The binder covers a β-sheet surface on a WYL domain-containing protein from Oceanospirillales, where hydrophobic side chains lie beside an exposed strand edge and several loops. Every structure and binding effect here is computed, not measured.

Target: MTGRALEVRYLSRSKSEMHDFILHPQGIVVRYRVTYLLAMAGDYDDVRQFALNRIHSARISEQPGRVNPGFRLQAYVHSGAFGYPMSPEPVVLRARVRPAVAWLLRETPLSESQVLSAEADAGGWYQLEARVPDDRQTQWWLQSMGAEIDVLEPRAWRDAIHRQARQILGQETGEAK

Starting binder, a 64-residue miniprotein: NKLYEFLKNNPDIALKYIRKYLLEEYRKKYGFFALGIPPYTWEEAIKLVAEIIEKEGEPEEVLQ

In silico complex, binder last:
């Protein structure tokens, strides 16, 4: 990639001050309504996250874009930079899903190991099994499906989802304080 | 190619449209139930935004 470096004015999160960076773009990610520019800053090789809503201005730099030959965008996203600490091994997810989620999973499988039943059962559920990462992005995806997914295994994940649901309902009654 | 090259050379404008359109287009297509959001390279994001603008018409603020 022969990308160009950018001169960026950025509002620092730790202080309400504008800072100037020379950024070497590596990618764009969207997470929970925030879009980030992934870039190296100056001469440093670590890839950092710059929220687009904090970029005040940007222009093409006279400095050439740097390449980090060891950086892989997909690996960076899955390395836990955007999630909780990960188990070193994938986890077997067993779940049942409603038709809309089944349709989505046929279009975008969770992993190469995904098995999804061809037809719904009498209760309107499709059976799902896949090896998935044990990370925050996976947990957030499962939570985002709400009642359209019923996680069966791992039991710890099922229990955590149910605990969260009970806490949400407790807000309605005001008893879980 | 013309809008794509313009955006490549004007990152301030490109970043505004990436922020504005990338999240909204993704949510429109996949809704809140989407399985993650795939990362884009810098060039892929600009190309996608350029295609969105050309398909849906150009807002006046893009070219000022």
């Amino acid at each position: 990639m022969t990308g160009r470096a950018l001169e960026v004015r950025y509002l620092s999160r730790s202080k309400s001050e504008m800072h100037d960076f020379i950024l070497h773009p590596q990618g764009i990610v969207v997470r929970y309504r925030v879009t980030y520019l992934l870039a190296m800053a100056g001469d440093y090789d670590d890839v950092r996250q710059f929220a687009l809503n904090r970029i005040h201005s940007a222009r093409i730099s006279e400095q050439p874009g740097r390449v980090n030959p060891g950086f892989r965008l997909q690996a960076y996203v899955h390395s836990g930079a955007f999630g909780y600490p990960m188990s070193p091994e994938p986890v077997v997810l067993r779940a049942r899903v409603r038709p809309a989620v089944a349709w989505l999973l046929r279009e975008t499988p969770l992993s190469e190991s995904q098995v999804l039943s061809a037809e719904a059962d009498a209760g309107g559920w499709y059976q799902l099994e896949a090896r998935v990462p044990d990370d925050r992005q996976t947990q957030w995806w499962l939570q985002s499906m709400g009642a359209e997914i019923d996680v069966l295994e791992p039991r710890a994940w099922r229990d955590a989802i149910h605990r969260q649901a009970r806490q949400i309902l407790g807000q309605e009654t005001g008893e879980a304080k | 190619n013309k809008l794509y090259e313009f955006l490549k050379n004007n990152p301030d404008i490109a970043l505004k449209y990436i922020r504005k359109y990338l999240l909204e287009e993704y949510r429109k297509k996949y809704g809140f139930f989407a399985l993650g959001i795939p990362p884009y390279t810098w060039e892929e994001a600009i190309k996608l935004v350029a295609e969105i603008i050309e398909k849906e018409g150009e807002p006046e603020e893009v070219l000022q």

## Mutant 1: P38M

Pro38, in the binder's short strand, makes no stable target contact. The P38M mutant is predicted to engage the target far more strongly than the starting design, and becomes the running best. Met38 forms a backbone hydrogen bond with target Val30. Methionine probably suits strand pairing better than proline, whose ring constrains the backbone.

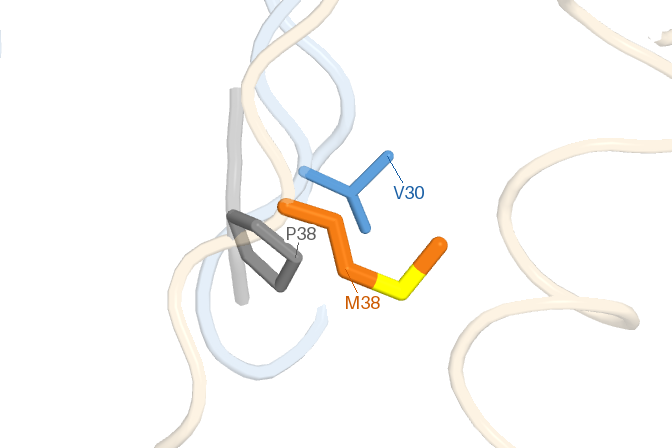
P38M beside target Val30, with the old side chain gray, the new one orange and target residues blue. Throughout, dashed lines are the polar contacts of just the one model drawn; some don't hold up in repeat predictions, and the text doesn't count them.

## Mutant 2: L15S, L23F, L35Y, T41A

Binder Leu15 rests on target Leu37 and Leu52, Leu23 on target Arg33, and Leu35 on target Leu110 and Trp141; Thr41 only grazes the surface. Predicted affinity is far lower than the running best's. No reliable pose emerges, so blame is hard to assign, though serine may leave a hydrophobic patch uncovered.

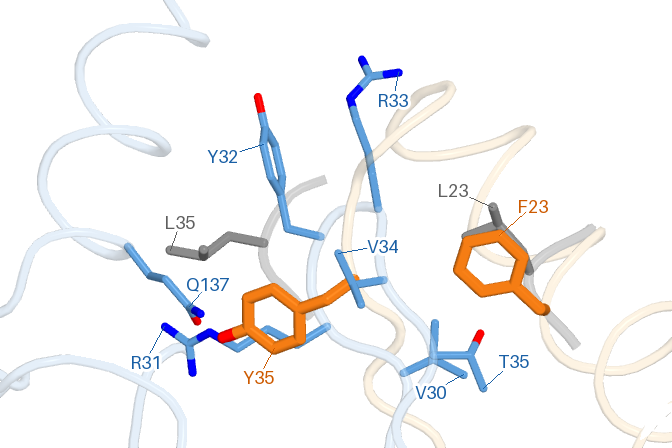
L35Y and L23F on the earlier pose, near target Val30 to Thr35 and Gln137.

## Mutant 3: Y30L

Binder Tyr30, in the second helix, brushes target Thr108. With Y30L, the binder is expected to underperform the running best. Leu30 finds no lasting contact, and binder Arg19 and Trp42 lose hydrogen bonds to the target's backbone, so the cost may be indirect.

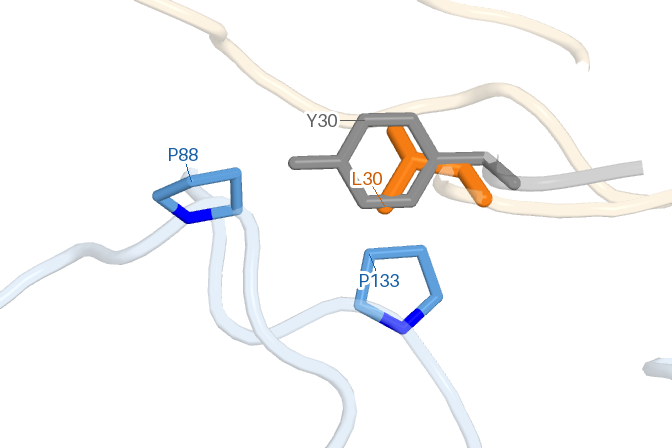
Y30L near target Pro88 and Pro133, with the old binder laid onto the new pose.

## Mutant 4: K29Y, F33L, G36L, Y40D

Binder Lys29 has no regular partner, Phe33 touches target Leu104, Gly36 skims target Val30 to Tyr32, and Tyr40 pairs with target Ile28. The model points to a large impairment and cannot place the binder with confidence. Aspartate is a poor strand former and may disrupt the pairing, but it is only one of four suspects.

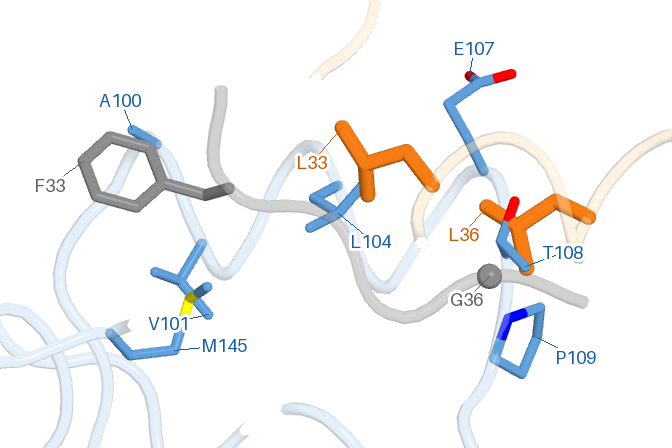
F33L and G36L on the earlier pose, near target Leu104, Thr108 and Pro109.

## Mutant 5: L35T, P39A

Binder Leu35 lies against target Leu110 and Trp141, and Pro39 against target Leu73 and Val77. This mutant is predicted to bind more strongly than the running best, and both mutations carry forward. Thr35 instead meets target Tyr32, Pro90, Val132 and Pro133, while Ala39 keeps target Leu73. A repositioned loop or a less constrained strand could explain the gain.

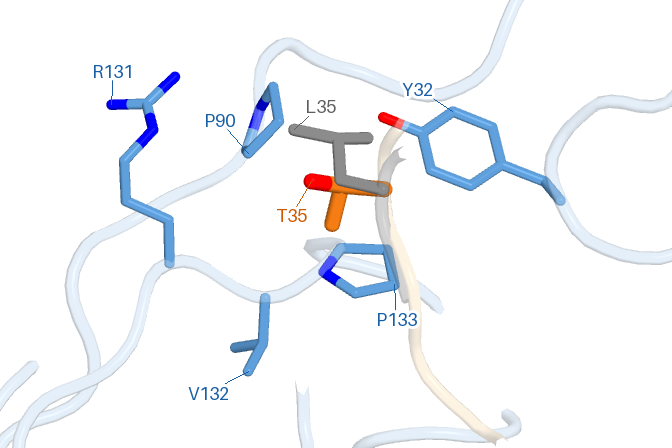
L35T near target Tyr32, Pro90, Val132 and Pro133, with the old binder laid onto the new pose.

## Mutant 6: D12Q, L23R, A34G, E43R

Binder Asp12 touches target Arg59 and Ile60, Leu23 target Arg33, and Glu43 target Met1; Ala34 shares a backbone hydrogen bond with target Leu110. Computed affinity rises above the running best's, and all four are kept. Gln12 adds target Ala58, while Gly34 and Arg43 make only glancing contact. Arg23 hydrogen-bonds to the target's Thr35 and Tyr32 backbone. Leucine's side chain cannot do this, making these bonds a plausible contributor.

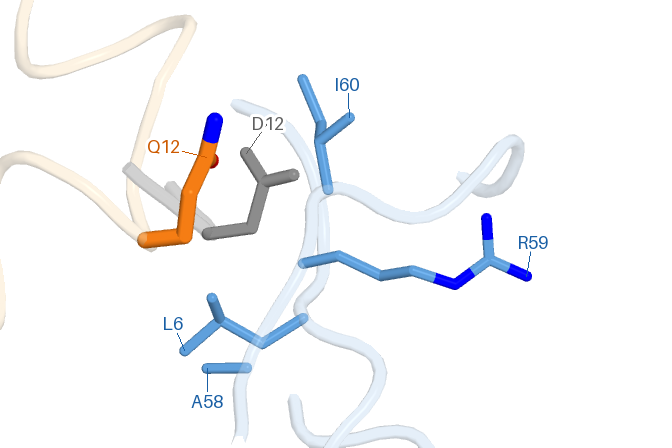
D12Q beside target Leu6, Ala58, Arg59 and Ile60.

## Mutant 7: Y26N

Binder Tyr26 lies across target Val30, Arg31 and Tyr32, hydrogen-bonding to the last one's backbone. With Y26N, the binder is expected to fall behind the running best. Asn26 retains only target Val30. It is probably too short to replace either the ring's packing or the hydroxyl's reach.

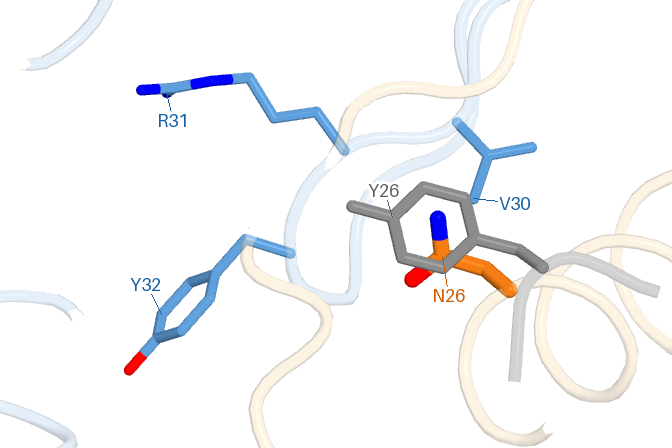
Y26N beside target Val30, Arg31 and Tyr32.

## Mutant 8: P11G, Q12K, L22K, A45V

Binder Pro11 and Gln12 cover the patch around target Ile60, while Leu22 and Ala45 both meet target Ile28. The prediction is a severe impairment, with no dependable pose. Lysine at 22 could be costly because it brings charge to a hydrophobic spot, though the other mutations may contribute.

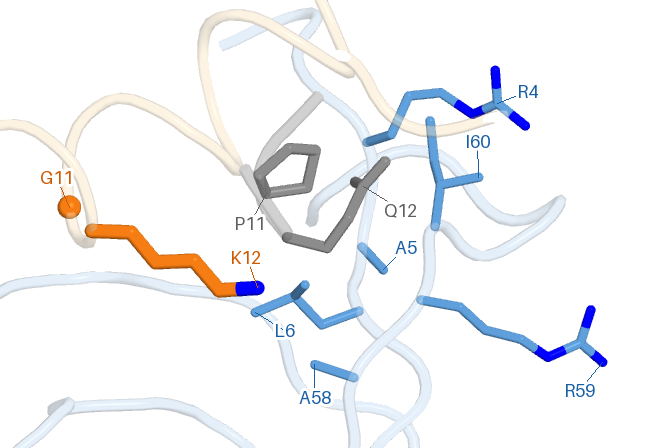
P11G and Q12K on the earlier pose, near target Arg4 to Leu6 and Ala58 to Ile60.

## Mutant 9: Q12M, A39Q

Binder Gln12 contacts target Ala58 to Ile60, and Ala39 target Leu73. The mutant is predicted to engage the target less strongly than the running best. Met12 shifts to target Ile55 through Ala58, and Gln39 adds target Gln74 and Val77. Binder Arg23 loses its bond to target Thr35, which may offset the extra packing.

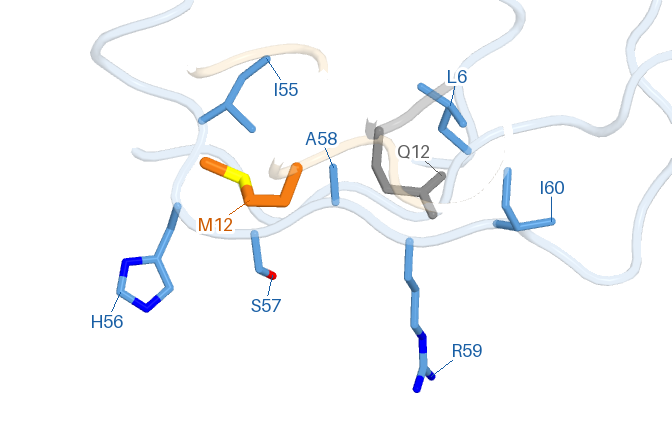
Q12M beside target Leu6 and Ile55 to Ile60.

## Mutant 10: L15T, M38P

Binder Leu15 sits on target Leu6 and Leu37, and Met38 pairs with target Val30. Modelled affinity drops far below the running best's. Thr15 hardly reaches the target. Pro38 keeps the Val30 contacts, backbone bond included, but binder Arg23 and Tyr26 each lose a hydrogen bond. Lost hydrophobic bulk and strand strain may both matter.

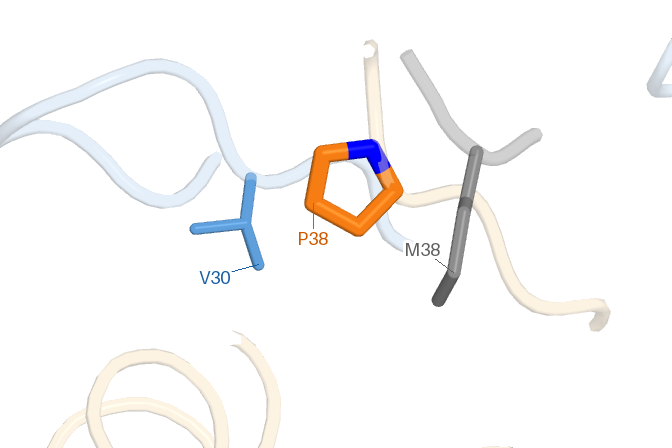
M38P beside target Val30.

## Mutant 11: R23Q, F33L, M38L, W42Y

Binder Arg23 bonds to target Tyr32 and Thr35, Phe33 meets target Leu110, Thr138 and Trp141, Met38 pairs with target Val30, and Trp42 covers target Pro25, Gln26, Ile28 and Leu37. With these mutations, the binder is expected to trail the running best. Gln23 still hydrogen-bonds to the target, and Leu38 preserves the pairing. Leu33 trades target Trp141 for Val132, and Tyr42 stops packing against target Gln26, suggesting that lost aromatic surface plays a part.

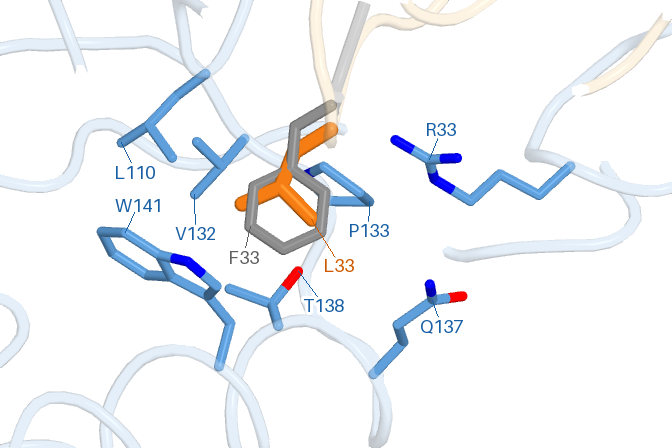
F33L near target Leu110, Val132, Thr138 and Trp141.

## Mutant 12: L15M, K29R, F33M, E44L

Binder Leu15 contacts target Leu6 and Leu37, and Phe33 the patch around target Trp141; Lys29 grazes target Glu112, and Glu44 has no stable partner. The computed verdict is an impairment. Met15 moves to target Leu52, Ile55 and Ala58, Met33 keeps its predecessor's partners, and Arg29 and Leu44 find none. The contacts offer no clear explanation.

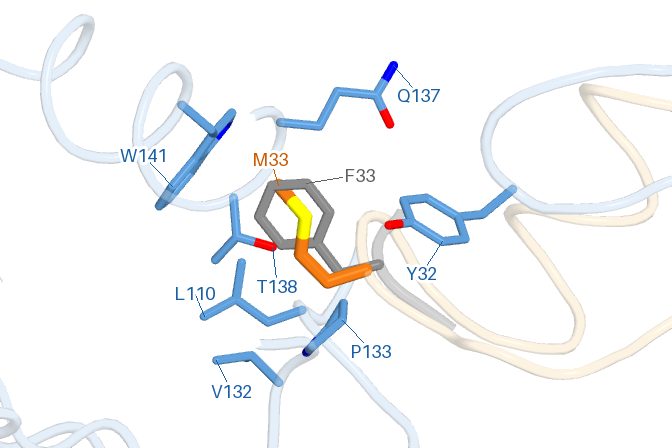
F33M near target Leu110, Val132, Thr138 and Trp141.

## Mutant 13: G31M, T41Q

Binder Gly31 skims target Pro109 and Leu110, and Thr41 touches target Leu73. This mutant is predicted to bind more weakly than the running best. Met31 makes no steady contact, and Gln41 keeps target Leu73. Perhaps the loop needs glycine's flexibility, or the strand prefers β-branched threonine.

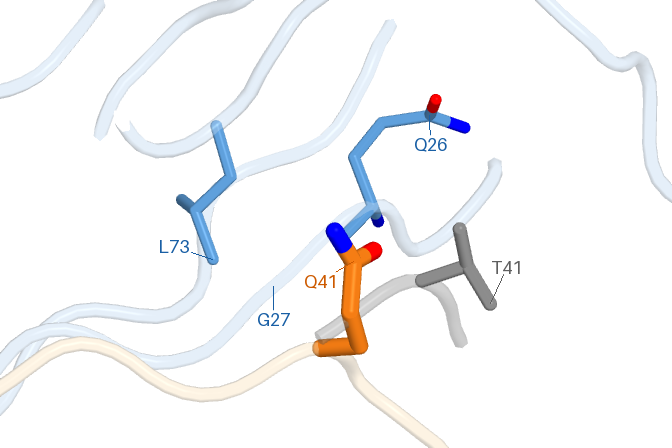
T41Q near target Gln26, Gly27 and Leu73.

## Mutant 14: N9R, L15V, L22P, W42L

Binder Asn9 is peripheral, near target Arg4, while Leu15, Leu22 and Trp42 cover the hydrophobic surface around target Ile28 and Leu37. Predicted affinity is far below the running best's, and no convincing pose is found. Proline may break the helix, and the smaller residues at 15 and 42 may leave gaps.

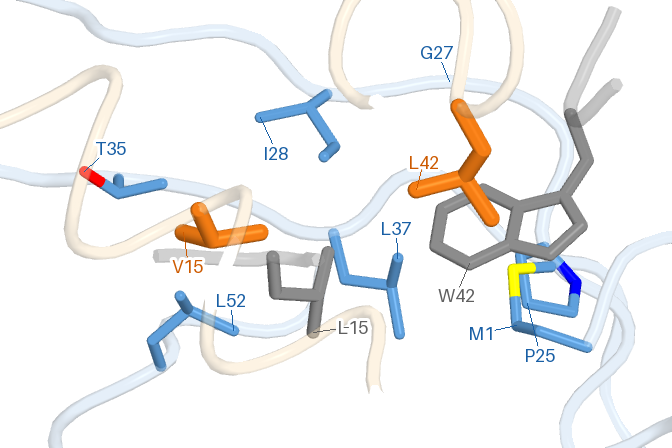
W42L and L15V near target Pro25, Ile28, Leu37 and Leu52.

## Mutant 15: L22M, F32L

Binder Leu22 bridges target Ile28 and Val30, while Phe32 rests on target Thr108 and pairs with the Pro109 backbone. With both mutations, the binder is expected to underperform the running best. Leu32 adds contacts with target Leu110, but Met22 loses target Ile28, and binder Arg23 loses its bond to target Thr35. These losses may outweigh the gain.

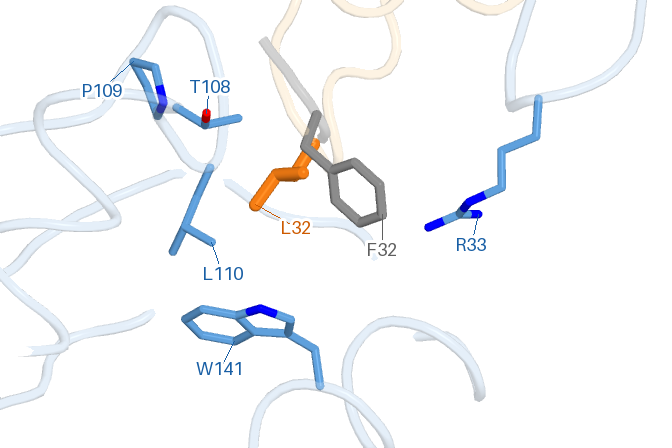
F32L near target Thr108, Pro109 and Leu110.

## What this target wants

The best design overall is mutant 6, predicted to bind far better than the start. It carries D12Q, L23R, A34G, L35T, P38M, P39A and E43R.

Final binder: NKLYEFLKNNPQIALKYIRKYLREEYRKKYGFFGTGIMAYTWREAIKLVAEIIEKEGEPEEVLQ

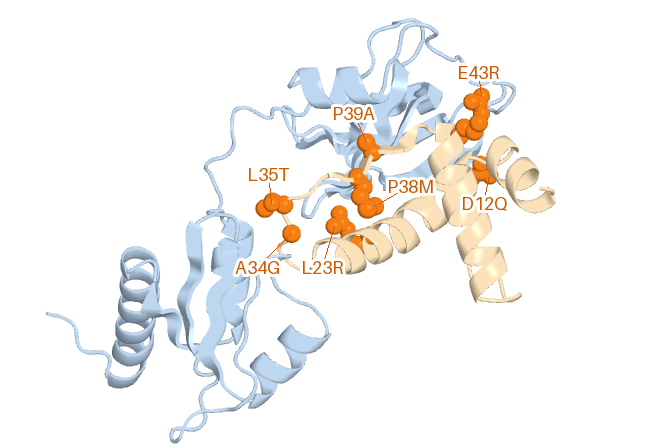
The final complex, with the target pale blue, the binder pale orange and side chains that differ from the start as orange spheres.

The predictions favor a binder that pairs its backbone with the target's strand edge, through Met38, Tyr40 and Trp42 opposite target Val30, Ile28 and Gln26. Alongside, binder Leu15, Ile18, Leu22 and Trp42 supply hydrophobic bulk over target Leu6, Ile28, Val30 and Leu37. Near target Tyr32, long hydrogen-bonding side chains fare well: Tyr26 and probably Arg23. The binder's Phe32 and Phe33 add aromatic packing and backbone bonds along target Thr108 to Leu110.

The predictions disfavor proline at binder position 38 and replacing Tyr26 with asparagine or Tyr30 with leucine. Smaller residues at 15, and charge or proline at 22, also look risky, though that evidence comes only from combined mutations.